User: What are the target and the starting design?

Advisor: The target is a carboxymuconolactone decarboxylase-like domain-containing protein from Hyphomonadaceae, possibly just one domain of it: MNDQFLDDVFLPDLGIAAGLAVWGFRACARGGAGCCTVVSGFSRAFGERNGPRVLGDVLNFARFIGHSGRRKVALAMPGCARLSSDELSIIACLAAGQAGDRALMDAHLTWLMASSPPADLSDTVLAITSAFQLAGLEIEMPELVVSASRPARSSIVAVESGHA

The starting design is a 70-residue minibinder: SEEELLKRLKEHGLEDLFEEGEEITPDNVFTKIQFFLSPEQKKKAEKAYKEYRETGDAEEFFKKMVKILQ

Predicted structure:
Amino acid sequence: MNDQFLDDVFLPDLGIAAGLAVWGFRACARGGAGCCTVVSGFSRAFGERNGPRVLGDVLNFARFIGHSGRRKVALAMPGCARLSSDELSIIACLAAGQAGDRALMDAHLTWLMASSPPADLSDTVLAITSAFQLAGLEIEMPELVVSASRPARSSIVAVESGHA
Amino acid sequence: SEEELLKRLKEHGLEDLFEEGEEITPDNVFTKIQFFLSPEQKKKAEKAYKEYRETGDAEEFFKKMVKILQ
Repeated sequence: MNDQFLDDVFLPDLGIAAGLAVWGFRACARGGAGCCTVVSGFSRAFGERNGPRVLGDVLNFARFIGHSGRRKVALAMPGCARLSSDELSIIACLAAGQAGDRALMDAHLTWLMASSPPADLSDTVLAITSAFQLAGLEIEMPELVVSASRPARSSIVAVESGHA
Repeated sequence: SEEELLKRLKEHGLEDLFEEGEEITPDNVFTKIQFFLSPEQKKKAEKAYKEYRETGDAEEFFKKMVKILQ
């Protein structure tokens, strides 16, 4: 059982920027560009030109983790209000990148990849955080205390990694 | 009511919020709709969602969301 939802941590409580980033990541990891509603959400947040561009960067982020990573990353379904500890690391990675803390950003990327992140991945993450900052979407650094939680019965989808 | 919520979403141009075959639940509604709500609407939706988490009453959540989306 690899279902691991964080106790008492709900995605909507982490702010709208974190929610949008995680929603985008989940959708991209499931099936490429995702559904037209995710495209619409990014277009509302970033504008008609920039929304698809930022979502494309999120797709590349998910693809780096999925194709070049050396471990499985646990993701909840896109609509799920709960999140895994891996999703918290994704948020922390983006928050660190937005705040200019490259060491912390790269530490989370190393954890997510289970290996050193390639420069292209770091550049992709910084492009995402720059776009979020320009849109006035601040990703707050989440509290990284991971409680010992009981597995939830909600759906968890692992991003396939390390076997390409 | 779920049906009334879907009608209200269509009226606001948000019928594509859910993919074909996607289950309509309070979790799916709240997590996605917050990106399309005003700050006042979001506060009301957050309260409604918190109440749903305590009670399990999905129909009450849907009724409140319909009012929020008027």

User: Where do they meet?

Advisor: The site includes the target's helical residues Pro12, Asp13, Ile16, Gly19, Leu20, Trp23, Arg30, Thr37, Ser40, Gly41 and Arg44, with loops supplying Phe10 and Met77 through Ala81. All structures and binding effects here come from computation, not measurement. Each step mutates the incumbent, the best binder design so far.

User: The first step combines F18Y, D27Q and F36W. Loop residue Phe18 has no steady contact. In helix 2, Asp27 grazes target Gly79, and Phe36 packs against target Trp23, Ser40, Gly41 and Arg44. In which direction does this push binding?

Advisor: Nowhere; predicted binding stays about level, so the starting design remains the incumbent. The variant cannot be placed reliably on the target, and the mutations' separate effects are unknown.

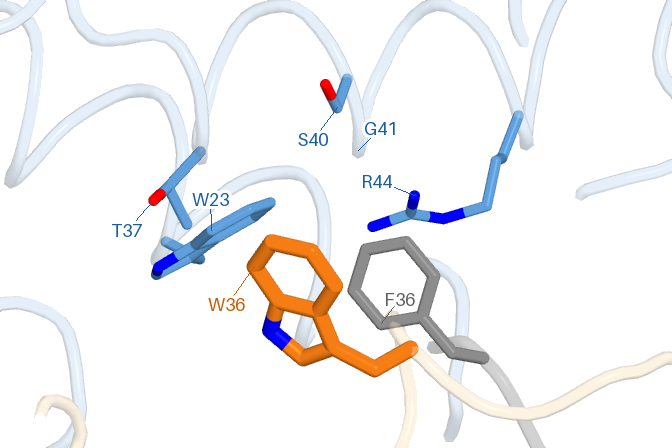
F36W beside target Trp23, Ser40, Gly41 and Arg44, with the old side chain gray, the new one orange and target residues blue. These views use one predicted model apiece and draw its polar contacts as dashes; the description keeps to bonds found in a majority of the models.

User: Gln34, in helix 2, brushes target Pro12 and Ile16. Does Q34Y undermine what the incumbent already does well?

Advisor: Yes, it is predicted to undermine it. The variant's position is uncertain, but a rigid ring may fit here less easily than a flexible chain.

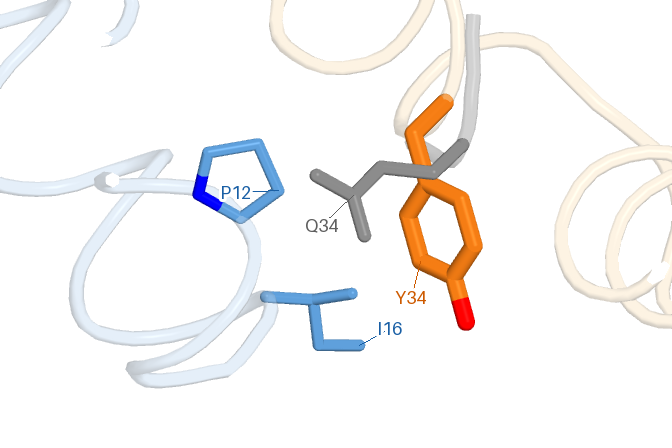
Q34Y with target Pro12 and Ile16.

User: Next come Q34H, F36Y and Y49I. Gln34 and Phe36 sit as before, and Tyr49, in helix 3, skims target Ala81. True or false: this variant would outperform the incumbent.

Advisor: False, it is expected to underperform. No dependable arrangement emerges, and any of the three could be responsible.

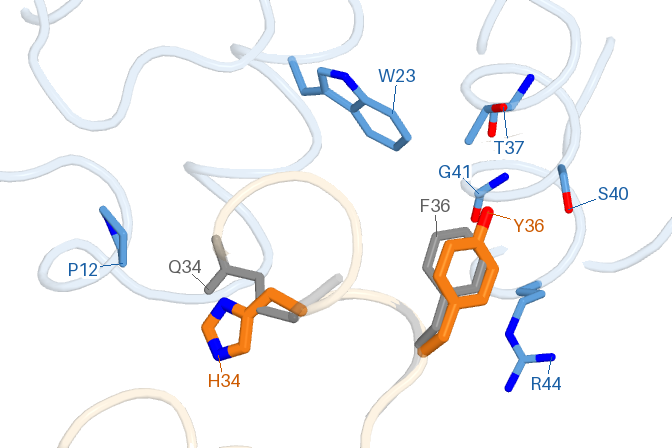
F36Y and Q34H, overlaid on the earlier pose, near target Pro12, Trp23 and Arg44.

User: Arg53, in helix 3, lies against target Phe10. Would R53Q bind less well than the incumbent?

Advisor: Yes, less well by prediction, and without a clear binding mode. Glutamine is shorter and neutral, so arginine's reach or charge may matter.

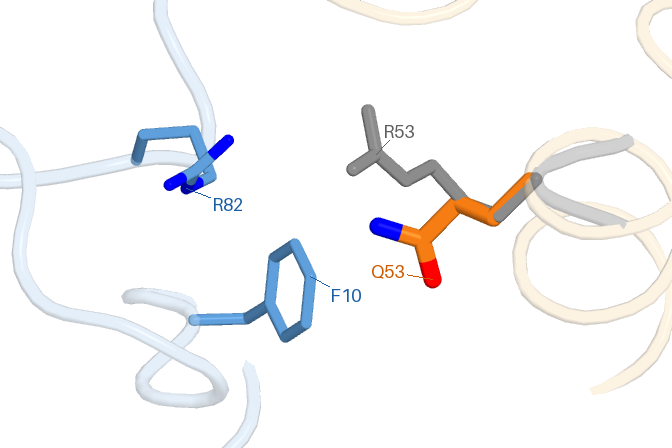
R53Q, overlaid on the earlier pose, with target Phe10 and Arg82.

User: R53L puts a hydrophobic side chain at that same contact with target Phe10. Does it sacrifice binding strength?

Advisor: Yes, predicted strength is sacrificed, and the placement is again unreliable. Hydrophobicity alone apparently cannot replace arginine.

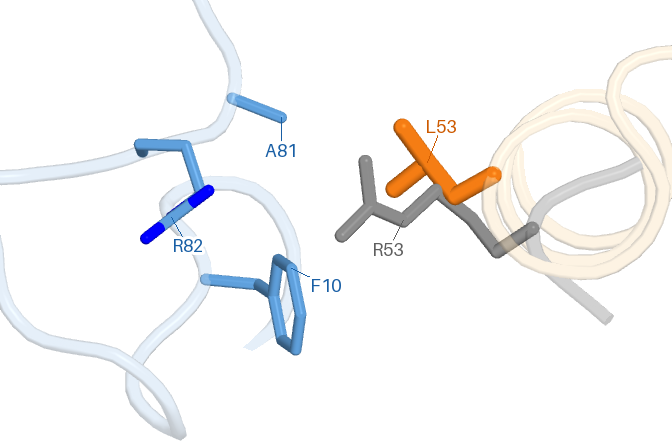
R53L with target Phe10, Ala81 and Arg82.

User: Back to Gln34 and its light touch on target Pro12 and Ile16. Which way does Q34R push binding?

Advisor: Upward in the predictions, making this the incumbent. Arg34 packs properly on both residues, and binder Thr31 gains contact with target Ala81. Arginine's long, flexible stem probably covers the nonpolar surface while its charged tip stays hydrated.

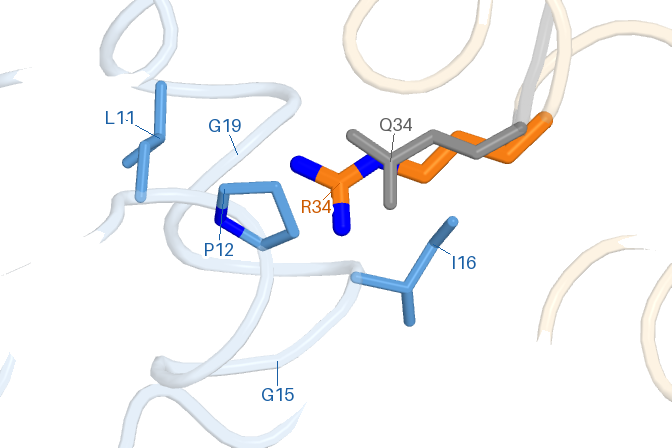
Q34R with target Leu11, Pro12, Gly15 and Ile16.

User: Phe36 now packs against target Trp23, Thr37, Ser40 and Gly41, with a backbone hydrogen bond to Arg44. Does F36Y alone undermine that?

Advisor: Yes, predicted binding falls sharply, leaving no trustworthy pose. Tyrosine adds only a hydroxyl, which may be pressed into the target without a hydrogen-bond partner. Bulk alone is a weaker explanation, since the earlier tryptophan variant held level, albeit with other mutations.

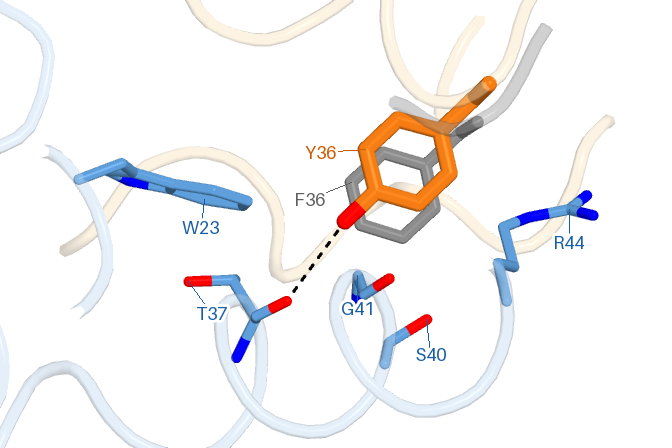
F36Y with target Trp23, Thr37, Ser40, Gly41 and Arg44.

User: In this incumbent, Arg53 both touches target Phe10 and forms a salt bridge with Asp13. True or false: R53I would outperform it.

Advisor: False, it is predicted to underperform by a wide margin. Its contacts are unresolved, but isoleucine cannot form that salt bridge. Like glutamine and leucine, it lacks both the length and the charge.

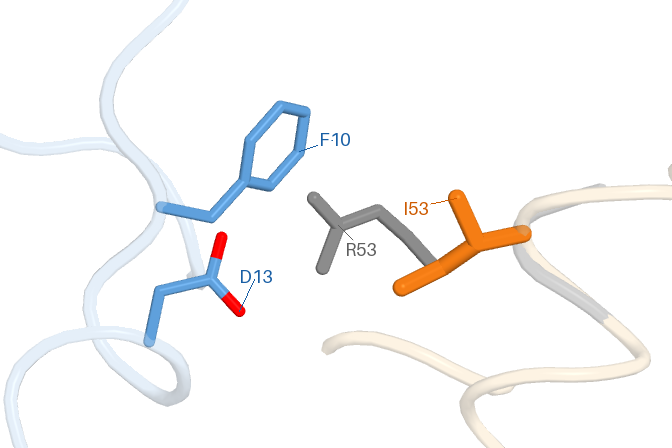
R53I, overlaid on the earlier pose, with target Phe10 and Asp13.

User: Loop residue Glu19 forms a salt bridge with target Arg30. Would E19N bind less well?

Advisor: Yes, the modelled binding is weaker, with an uncertain pose. Asparagine is shorter and uncharged, so losing the charge pair is the likely cost.

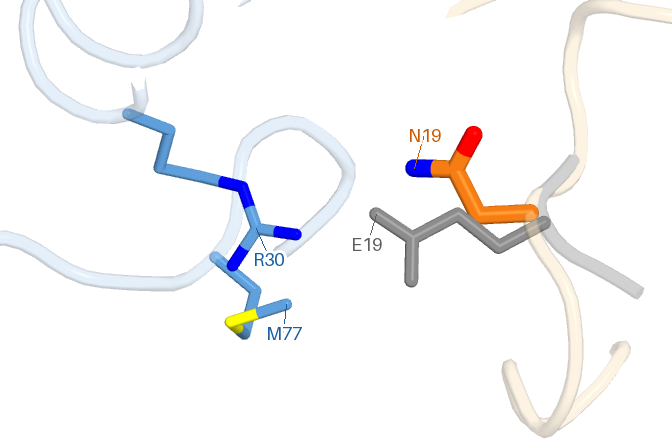
E19N, overlaid on the earlier pose, with target Arg30 and Met77.

User: Phe35, in helix 2, nestles among target Ile16, Gly19, Leu20 and Trp23. Does F35W sacrifice strength?

Advisor: Yes, a great deal of predicted strength, and no convincing fit is found. The hollow over the tiny target Gly19 probably accommodates a phenyl ring but not the larger indole.

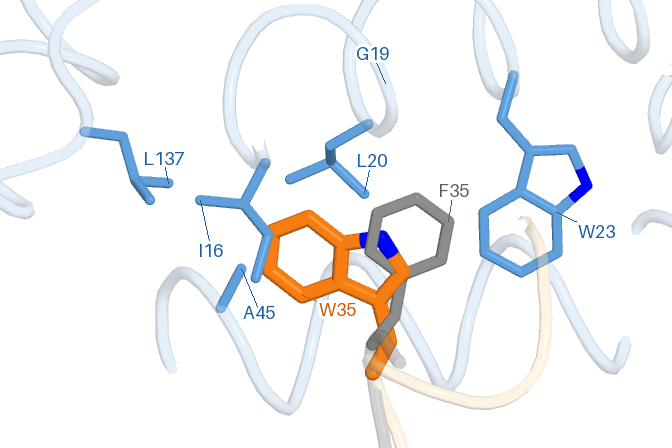
F35W with target Ile16, Gly19, Leu20 and Trp23.

User: Now D16G, R34W and K42R. Loop residue Asp16 grazes target Thr37, Arg34 covers target Pro12 and Ile16, and Lys42, in helix 3, has no steady contact. Where does binding go?

Advisor: Steeply downward, by prediction, with no settled pose. Replacing Arg34 with a ring is a plausible cause, echoing Q34Y, but this step cannot separate the three.

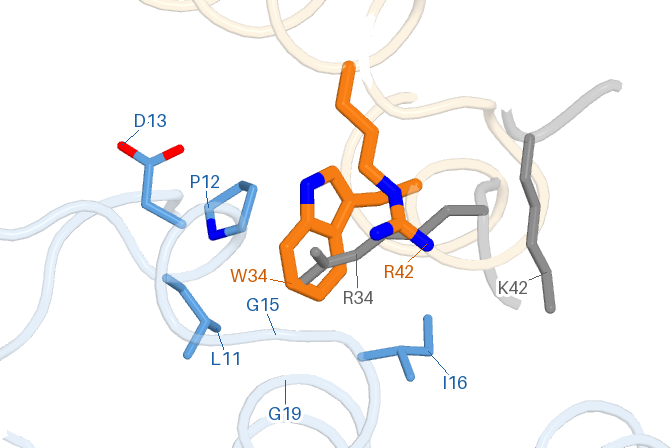
R34W and K42R near target Pro12, Asp13 and Ile16.

User: Take K32H, L37R and R53F. Lys32, in helix 2, rests on target Trp23 and Gly79, loop residue Leu37 brushes target Arg44, and Arg53 meets target Phe10 and Asp13. Do these undermine the incumbent?

Advisor: Yes, severely in the prediction, and the new contacts cannot be read. The variant gives up Arg53's charge and may bring a positive charge near target Arg44, though neither effect is isolated.

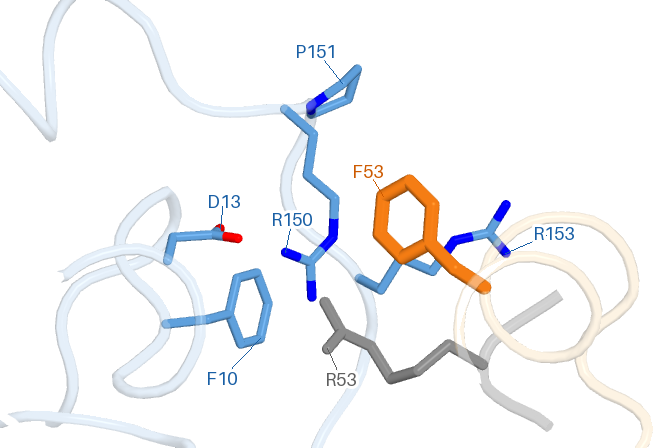
R53F with target Phe10, Asp13 and Arg150.

User: Consider D16L, L17H and F36Y. Asp16 skims target Thr37, its loop neighbor Leu17 packs on it, and Phe36 sits between target Trp23 and Arg44. True or false: this would outperform the incumbent.

Advisor: False, it is expected to do far worse and has no reliable placement. F36Y alone already causes a large drop, so this says little about the loop mutations.

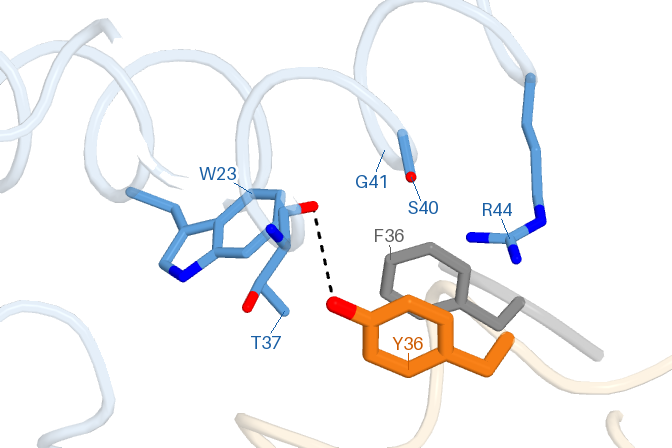
F36Y with target Trp23, Thr37, Gly41 and Arg44.

User: Lys32 lies against target Trp23 and Gly79. Would K32L bind less well?

Advisor: No, it is predicted to bind far better and becomes the incumbent. Leu32 touches the same residues, probably suiting their uncharged surface better than lysine does. Binder Glu22 gains packing on target Met77 and a hydrogen bond to the Gly79 backbone, while binder Asn28 bonds to the Ala81 backbone. Some contacts go: binder Leu17 with target Thr37, Asp27 with Ala81, and Thr31's hydrogen bond to Gly79.

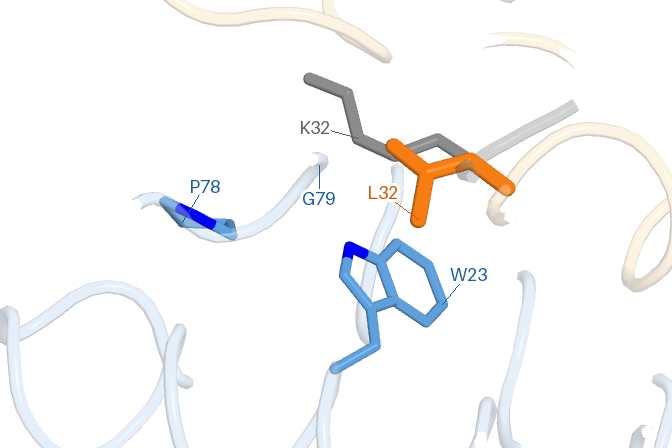
K32L with target Trp23, Pro78 and Gly79.

User: Next are E22L, P39D and K42L. Loop residue Glu22 has those contacts with target Met77 and Gly79. In helix 3, Pro39 has no steady contact and Lys42 now packs on target Ile16. Is strength sacrificed?

Advisor: No, predicted strength improves, and all three carry forward. Leu22 trades the hydrogen bond for packing along target Met77, Gly79 and Cys80. Asp39 makes no steady contact, Leu42 only grazes target Ile16, and binder Phe35 gains a backbone hydrogen bond to target Arg44. Leucine plausibly suits that largely nonpolar target loop, but no mutation can be credited alone.

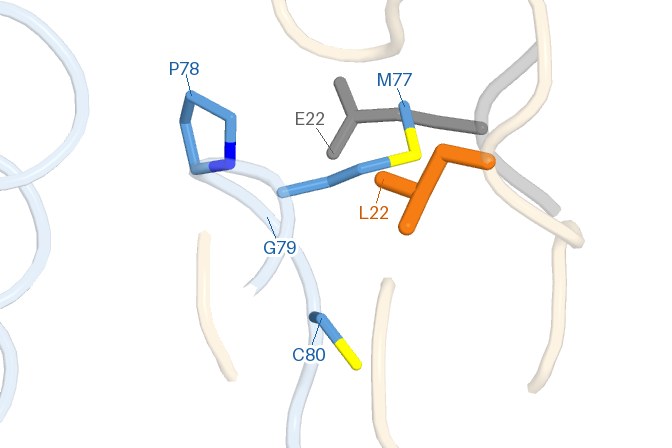
E22L with target Met77, Pro78, Gly79 and Cys80.

User: Val29, in helix 2, has no steady target contact. In which direction does V29A push binding?

Advisor: Upward by prediction, so it is kept. Ala29 makes no steady contact either. A backbone hydrogen bond to target Arg44 shifts from binder Phe35 to Leu37, while binder Phe36 loses packing on target Arg44 and Thr31 on Ala81. These contacts don't explain the gain; alanine may simply stabilize the helix.

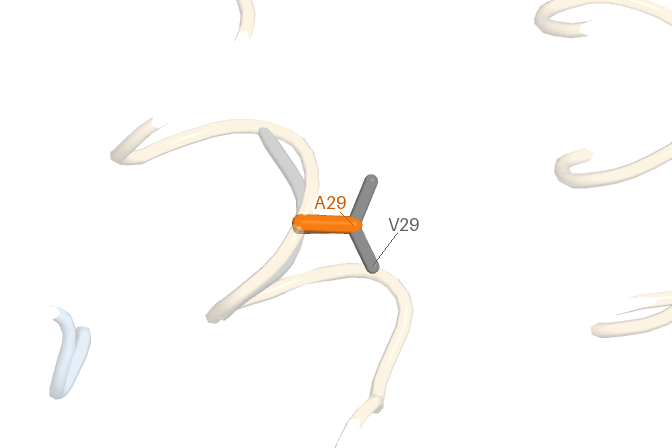
V29A, with no target residue close enough to draw.

User: Thr31, in helix 2, lightly touches target Leu11, Pro12 and Gly79 through Ala81. Does T31P undermine the incumbent?

Advisor: Yes, predicted binding drops heavily. Pro31 packs on target Gly79 and Ala81, binder Asp27 and Phe35 gain backbone hydrogen bonds, and Arg53 regains target Phe10. However, binder Leu22 loses its packing on target Met77, Gly79 and Cys80. Proline may distort the helix enough to displace that loop.

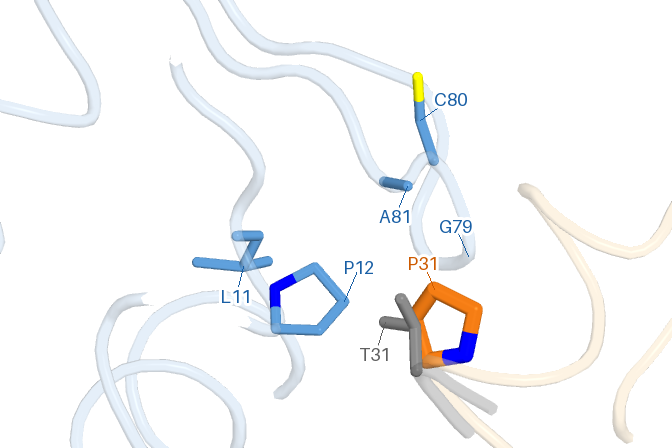
T31P with target Leu11, Pro12, Gly79, Cys80 and Ala81.

User: Which design comes out best?

Advisor: The one carrying E22L, V29A, K32L, Q34R, P39D and K42L: SEEELLKRLKEHGLEDLFEEGLEITPDNAFTLIRFFLSDEQLKKAEKAYKEYRETGDAEEFFKKMVKILQ

It is predicted to bind far better than the start, with a confidently modelled interface.

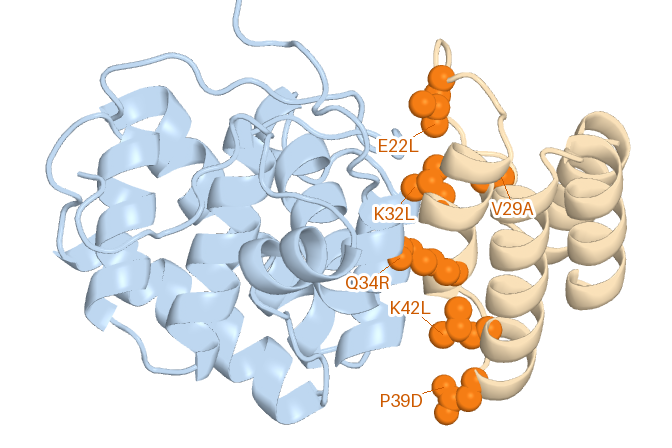
The final complex, with the target pale blue, the binder pale orange and side chains that differ from the start as orange spheres.

User: What does this target want from a binder?

Advisor: The predictions favor a largely hydrophobic helix 2. Phe35 fits among target Ile16, Gly19, Leu20 and Trp23, and Phe36 against Trp23, Thr37, Ser40 and Gly41. Binder Leu32 covers target Trp23 and Gly79, and the long, flexible Arg34 lies over Pro12 and Ile16.

Around that core, they favor complementary charges: binder Glu19 for target Arg30, and binder Arg53 for target Asp13. Leu22 along target Met77 to Cys80 and a small residue at binder position 29 also look useful, though the first is never tested alone and the second acts indirectly.

They disfavor tryptophan at binder position 35, tyrosine at 36, proline at 31, neutral replacements at 19 or 53, and probably rings at 34.